# Editing a minibinder against SlyA

The starting design is an 84-residue helical minibinder that lays its first helix against the transcriptional regulator SlyA from Planctomycetaceae, with further contacts from its second and fourth helices. All structures and outcomes here are a model's predictions, plausible but never checked by measurement.

Target sequence: MLEHEFEESLGFWVFTAAHSIETAMNEELAAVGITFRQCQILACLAIHGEVVQNELADHLRVEPSSIVRILDRMERDGWIVRESDPDDRRRKIVRPTPQVEPIWRTIRTQGMSVKQRALEGIPEEAIPVVLNALRRLSENLSRDGSLPMNYSKVLGTPVTTEK

Starting design: QPPSFLTTEELRWLFMAIYFFGGDEEEVKALAKAIRNIAKGDEESLEAALEALEELAKSDDEDIKFIAEILLSAVLRARRRRRR

This is the structural model for those sequences.
């Protein structure tokens, strides 16, 4: 048996599983009216508290006009508020409202559904073994604690909206 | 700026994954807070993140434990580089 054939099969299944999970997550979110970009914006706000609107566009690598439209919808739905920066009225500061808490609970519900479906038929005793193997694989390939994946590709890079 | 070991996009992805796949709500919130403290990057915030992650690494939830151990290792590496 060739060692590289086994390793190639492992790599194939790691990437296939990652793609399958991402696809299932996007489908579950869409089913409840939450877009992936809205989740990305909410995560940025949860990490940083408040964000300048144009900086958010840079973080997500999307056109400023695309961010404006998405934020208009989220503000209309009561998820965020925006106000001018008192030191520079051309800058808009985006802040979450308390309504983000039930939205995150909805996202968790969809995520738990994906997790339950993904683990169906996998013995519980296998889970720690798989987790440990994936952790060690990631650590073996990591330098200075950085993850080797390009998160833009994994989380879904915003589609080009012009052209 | 977050520490060089994790970018803003990596922190965002981890935050989303925790909320998607975390089991216990209280532990998920604690992990999310630790991630926010890592993103701040100052020594006081990293110390707070370290303390929280050490407790979460004792979790009965295998997903919480796993993520906490990865983040704990990353914070410790980042602090060693800053001390040099």
């Amino acid at each position: 048996m060739l060692e590289h054939e086994f390793e190639e099969s492992l790599g194939f299944w790691v990437f296939t599983a990652a793609h399958s999970i991402e696809t299932a997550m996007n489908e579950e979110l869409a089913a409840v009216g939450i877009t992936f970009r809205q989740c990305q914006i909410l995560a940025c706000l949860a990490i940083h508290g408040e964000v300048v609107q144009n900086e958010l566009a840079d973080h997500l690598r999307v056109e400023p006009s695309s961010i404006v439209r998405i934020l208009d919808r989220m503000e209309r739905d009561g998820w965020i508020v925006r106000e001018s920066d008192p030191d520079d009225r051309r800058r808009k500061i985006v802040r979450p409202t308390p309504q983000v808490e039930p939205i995150w609970r909805t996202i968790r519900t969809q995520g738990m559904s994906v997790k339950q479906r993904a683990l169906e038929g996998i013995p519980e005793e296998a889970i720690p073994v798989v987790l440990n193997a994936l952790r060690r694989l990631s650590e073996n390939l990591s330098r200075d604690g950085s993850l080797p994946m390009n998160y833009s590709k994994v989380l879904g890079t915003p589609v080009t909206t012009e052209k | 700026q977050p520490p060089s070991f994790l970018t803003t996009e990596e922190l965002r992805w981890l935050f989303m994954a925790i909320y998607f796949f975390g089991g216990d709500e209280e532990e998920v919130k604690a992990l999310a807070k630790a991630i926010r403290n890592i993103a701040k990057g100052d020594e006081e915030s990293l110390e707070a993140a370290l303390e929280a992650l050490e407790e979460l690494a004792k979790s009965d939830d295998e997903d919480i434990k796993f993520i906490a151990e990865i983040l704990l290792s990353a914070v410790l590496r980042a602090r060693r580089r800053r001390r040099r």

Each round edits the best design so far and is compared with it. Edited residues always belong to the binder, and the partners they touch belong to the target.

## Round 1

Q: What does p.Thr8Ser + p.Tyr19Met do? In the first helix, Thr8 rests on target His48, and Tyr19 on Trp104 and Arg108.

A: The pair is predicted to boost binding and is kept. Ser8 only grazes His48, while Met19 retains both partners. Flexible methionine may fit between them more easily than a rigid ring.

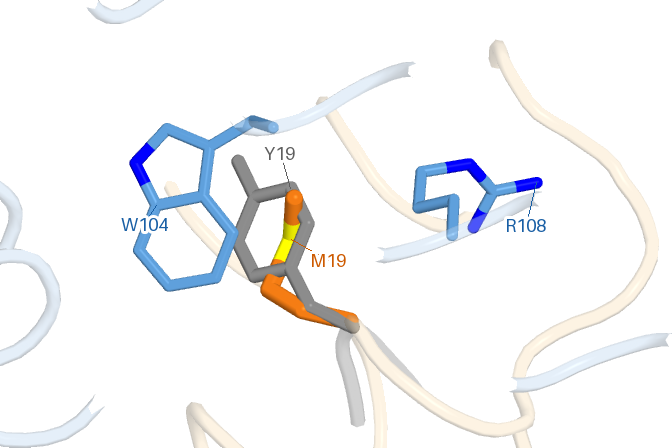
Binder p.Tyr19Met beside target Trp104 and Arg108, with the old side chain gray, the new one orange and target residues blue. Dashes in these pictures mark polar contacts in a single prediction; the description keeps to bonds found in a majority of the models.

## Round 2

Q: How does p.Phe5Ile + p.Arg36Leu fare? Loop residue Phe5 has no lasting partner; Arg36, in the second helix, lies against target Ala46 and Ile47.

A: Predicted affinity is far lower, and both edits are dropped. The model cannot place the binder reliably. Position 36 may need a long, charge-tipped side chain, though either edit could be responsible.

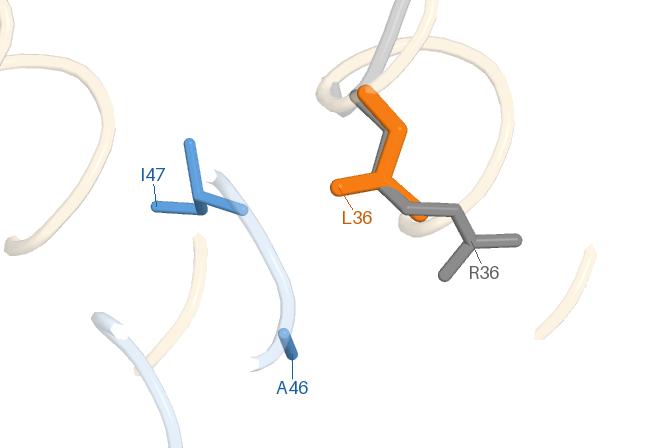
p.Arg36Leu beside target Ala46 and Ile47.

## Round 3

Q: What follows from p.Leu14Tyr + p.Phe20Met? Leu14 has no regular partner. Phe20 meets target Met25, Phe36, Cys39 and Ile107, and hydrogen-bonds to Met112, backbone to backbone.

A: The modelled interaction gets stronger, so both carry forward. The binder shifts, Tyr14 reaches target Leu147 and Met149, and Met20 touches Met25, Phe36 and Cys39. Added contact or a suppler fit in this hydrophobic pocket could explain the gain.

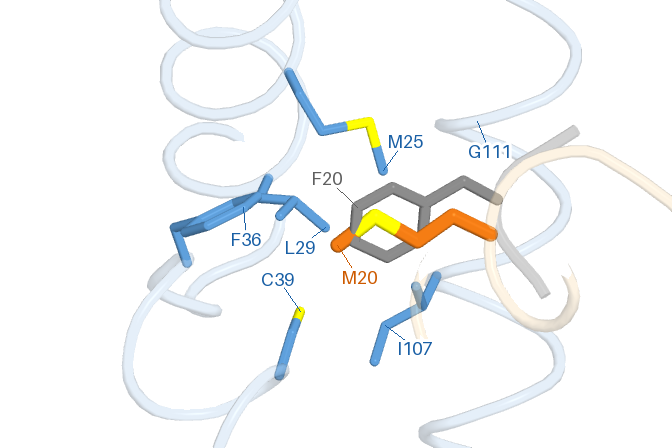
p.Phe20Met among target Met25, Leu29, Phe36, Cys39, Ile107 and Gly111.

## Round 4

Q: What about p.Arg12Val + p.Gly22Ala + p.Asp63Met? Arg12 touches target Ile47 and His59, loop residue Gly22 hydrogen-bonds to Arg108 through its backbone, and Asp63 currently lacks a partner.

A: This ranks better, and all three stay. In a shifted pose, Val12 nestles against target Cys44, Ile47 and Leu60, a nonpolar patch that probably suits valine. Ala22 keeps the backbone bond, Met63 remains unpartnered, and binder Ser8 gains hydrogen bonds to target His48 and His59.

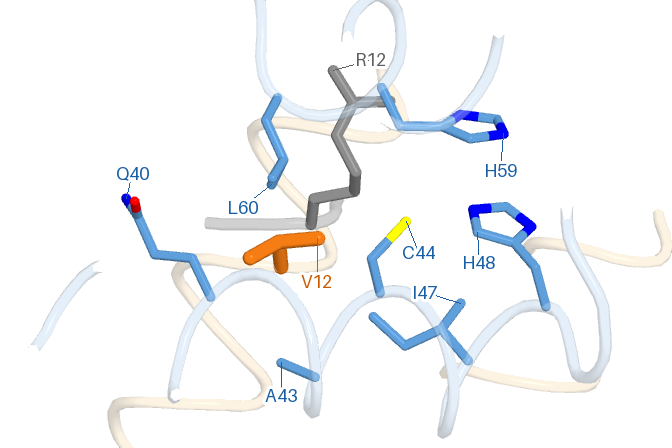
p.Arg12Val among target Gln40, Ala43, Cys44, Ile47, His48, His59 and Leu60.

## Round 5

Q: How does p.Gly23Glu + p.Phe66Ala compare? Loop residue Gly23 skims target Arg108, Met112 and Lys115; Phe66, in the fourth helix, leans on Leu131 and Arg135.

A: By the model, this design is more likely to bind, and it takes over. Glu23 forms a salt bridge with Lys115, while Ala66 only brushes Arg135. The charge pair may help, but so might removing the ring.

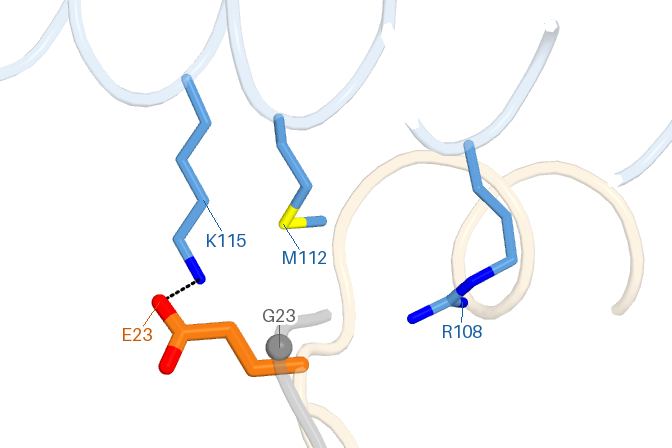
p.Gly23Glu near target Arg108, Met112 and Lys115.

## Round 6

Q: What does p.Arg36Lys + p.Arg77Gln bring? Arg36 contacts target Ala46 and Ile47, and Arg77, in the fourth helix, grazes Ser146.

A: Predicted affinity is about level, and neither is adopted. Lys36 retains Ala46, and Gln77 has no stable contact. Lysine, also long and positive, seems an adequate substitute.

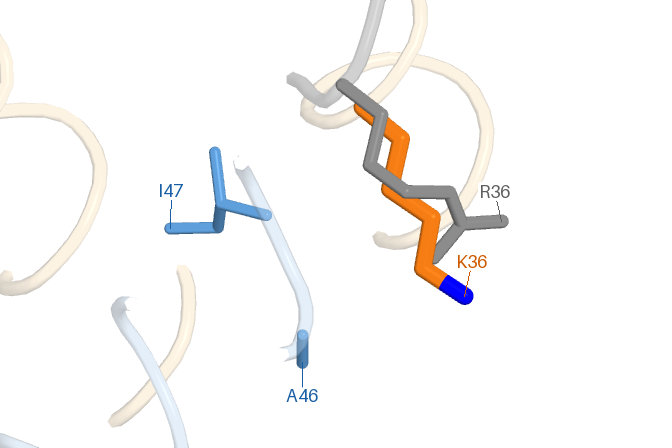
p.Arg36Lys beside target Ala46 and Ile47.

## Round 7

Q: What happens with p.Glu9Pro + p.Glu23Phe? Glu9 shares a backbone hydrogen bond with target His59 and touches Arg61; Glu23 pairs with Lys115.

A: The edits are predicted to diminish binding and are discarded. Pro9 touches His59 and Arg61 but, lacking an amide hydrogen, loses the bond. Phe23 hardly reaches Arg108, and its ring may suit these charged surroundings poorly.

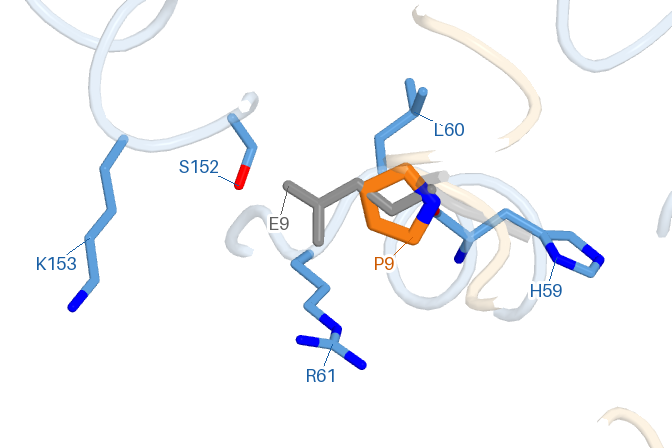
p.Glu9Pro near target His59, Leu60, Arg61, Ser152 and Lys153.

## Round 8

Q: How does p.Val12Trp + p.Ile18Gln + p.Ala39Trp turn out? Val12 sits against target Cys44, Ile47 and Leu60, Ile18's backbone bonds to Arg108, and Ala39 skims Ile47 and His48.

A: It ranks far worse and is set aside. No dependable pose emerges. Two tryptophans plausibly crowd the region around Ile47, although no single edit can be blamed.

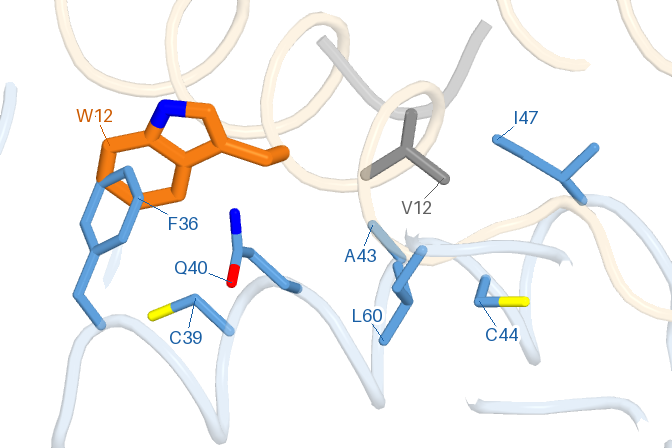
p.Val12Trp overlaid on the earlier design's pose, with target Phe36, Cys39, Gln40, Ala43, Cys44, Ile47 and Leu60.

## Round 9

Q: What comes of p.Met20Trp + p.Ala39Ile? Met20 touches target Met25, Cys39 and Ile107 and shares a backbone bond with Met112; Ala39 grazes Ile47 and His48.

A: The modelled interaction gets weaker, so neither stays. Trp20 meets Met25, Phe36 and Ile107, and Ile39 reaches His48 and Leu155. Extra bulk may displace the helix: the binder shifts, and its Ile18 and Met19 lose their backbone bonds to target Arg108.

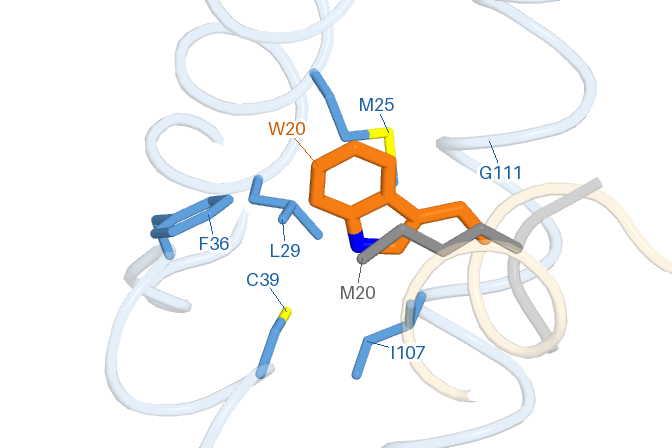
p.Met20Trp among target Met25, Leu29, Phe36, Cys39, Ile107 and Gly111.

## Round 10

Q: And p.Glu9Asp + p.Met20His? Glu9 engages target His59 and Arg61, while Met20 occupies the pocket lined by Met25, Cys39 and Ile107.

A: The design is much less likely to bind, by the model, and is rejected. Asp9 hydrogen-bonds to His59 in a shifted pose. His20 adds target Leu29 but loses the Met112 backbone bond. Burying a polar ring among greasy side chains is probably costly.

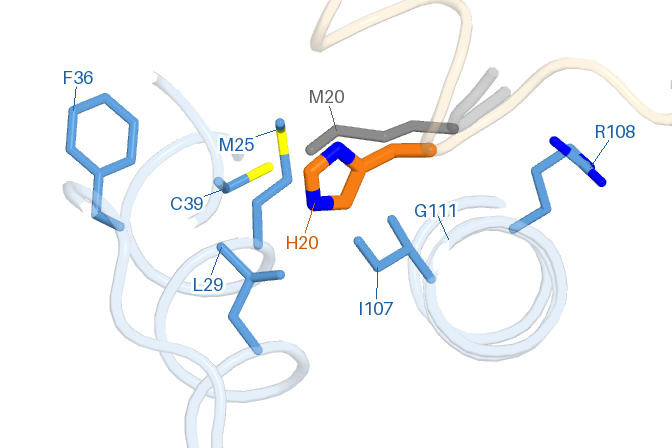
p.Met20His among target Met25, Leu29, Phe36, Cys39, Ile107, Arg108 and Gly111.

## Round 11

Q: What is the effect of p.Glu10Gln + p.Arg81Glu? Glu10 rests on target Met149, and Arg81, in the fourth helix, has no steady partner.

A: The ranking hardly moves, and neither is kept. Gln10 preserves the contact and Glu81 stays free, suggesting that charge matters little at these positions.

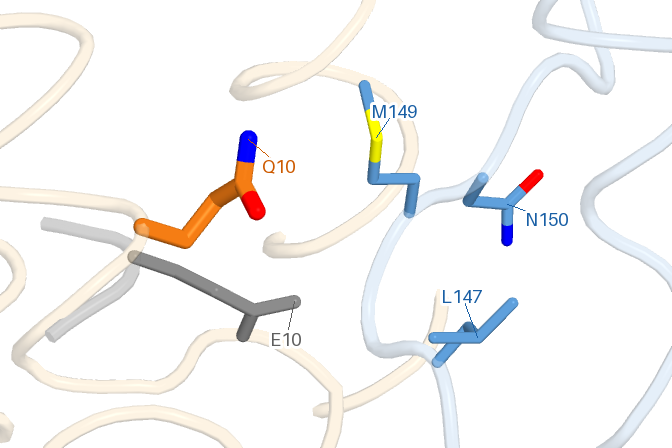
p.Glu10Gln near target Leu147, Met149 and Asn150.

## Round 12

Q: How does p.Met19Tyr + p.Met20Phe perform? Met19 lies against target Trp104 and Arg108, its backbone bonded to the latter; Met20 touches Met25, Cys39 and Ile107.

A: Predicted affinity is lower with the original rings restored, so the methionines remain. Tyr19 keeps both partners but loses the backbone bond, while Phe20 adds target Phe36. Flexibility appears useful at one or both positions.

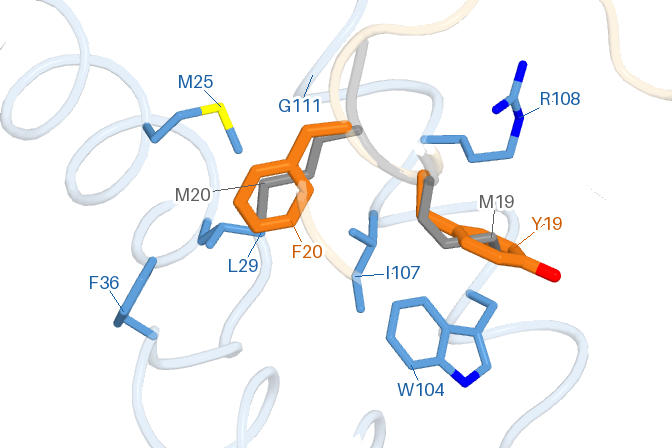
p.Met19Tyr + p.Met20Phe among target Met25, Leu29, Phe36, Trp104, Ile107, Arg108 and Gly111.

## Round 13

Q: Where does p.Glu23Lys + p.Arg36Lys lead? Glu23 forms a salt bridge with target Lys115, and Arg36 touches Ala46 and Ile47.

A: Predicted binding is essentially unchanged, and the edits are not retained. Lys23 trades the bridge for a backbone bond to target Arg108, and Lys36 keeps both partners. The salt bridge therefore looks dispensable.

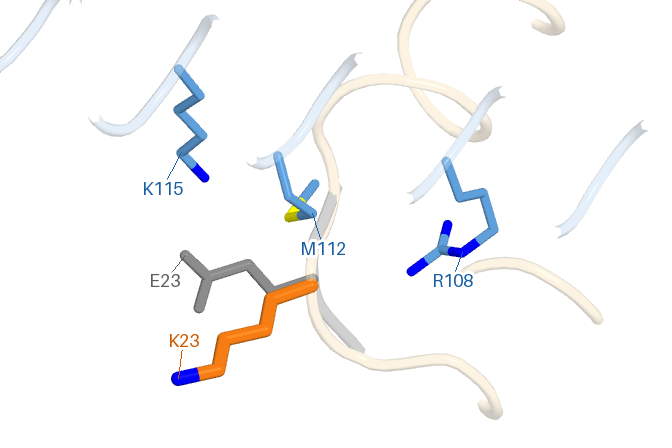
p.Glu23Lys near target Arg108, Met112 and Lys115.

## Round 14

Q: What results from p.Ser8Thr + p.Glu9Pro? Ser8 hydrogen-bonds to target His48 and His59; Glu9 has its backbone bond to His59 and touches Arg61.

A: It ranks about the same and is not adopted. Thr8 keeps the His48 bond, and both new residues touch His59 without bonding to it. Proline seems tolerable near the helix start, which points toward Phe23 as the liability in round 7.

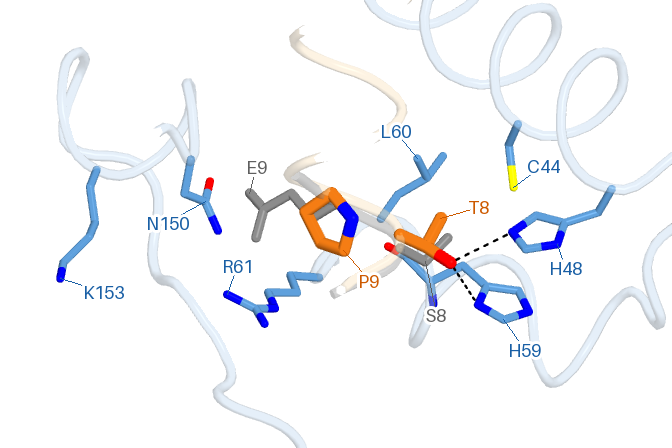
p.Ser8Thr + p.Glu9Pro near target Cys44, His48, His59, Leu60, Arg61, Asn150 and Lys153.

## Round 15

Q: What does p.Glu9Lys + p.Met19Asp do? Glu9 engages target His59 and Arg61, and Met19 lies against Trp104 and Arg108.

A: The modelled interaction gets much weaker, and both are dropped. Lys9 preserves the old contacts. Asp19 keeps Trp104 and the backbone bond but no longer packs against Arg108. A short, charged residue probably suits this spot poorly, though Lys9 could also repel Arg61.

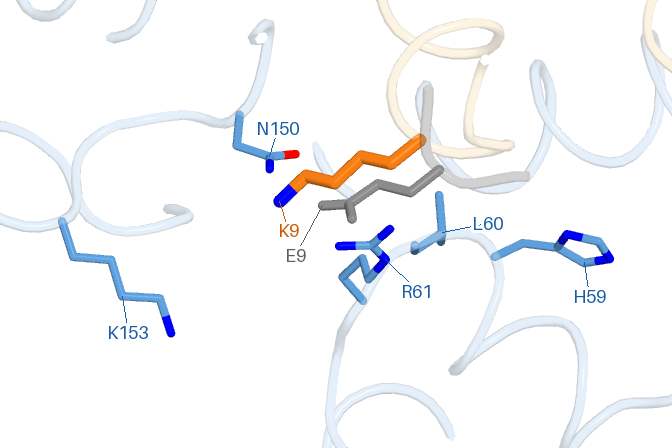
p.Glu9Lys near target His59, Leu60, Arg61, Asn150 and Lys153.

## What this target wants

The overall best is the round 5 design, carrying the edits of rounds 1, 3, 4 and 5. It ranks far better than the start, with a confidently predicted interface.

Final design: QPPSFLTSEELVWYFMAIMMFAEDEEEVKALAKAIRNIAKGDEESLEAALEALEELAKSDDEMIKAIAEILLSAVLRARRRRRR

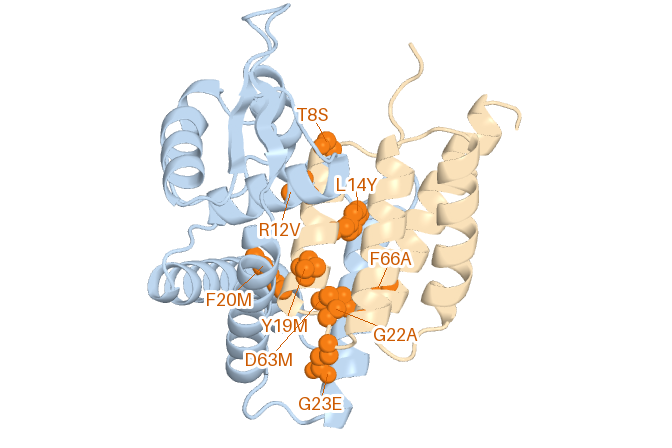
The final complex, with the target pale blue, the binder pale orange and side chains that differ from the start as orange spheres.

The binder's first helix carries the interface. The predictions favor a compact hydrophobic residue at 12, facing target Cys44, Ile47 and Leu60, and flexible methionines at 19, against Trp104 and Arg108, and at 20, in the Met25 pocket. Binder Phe15, Met16 and Phe21, never edited, add hydrophobic contact, while the backbone at 18, 19 and 22 bonds to target Arg108.

Around that core, the model accepts serine or threonine at binder position 8, glutamate or lysine at 23, and arginine or lysine at 36. It disfavors designs with tryptophan at 12, larger residues at 39, aspartate at 19, rings at 20 or 23, or leucine at 36. Because edits always came in groups, each single-position preference remains an inference.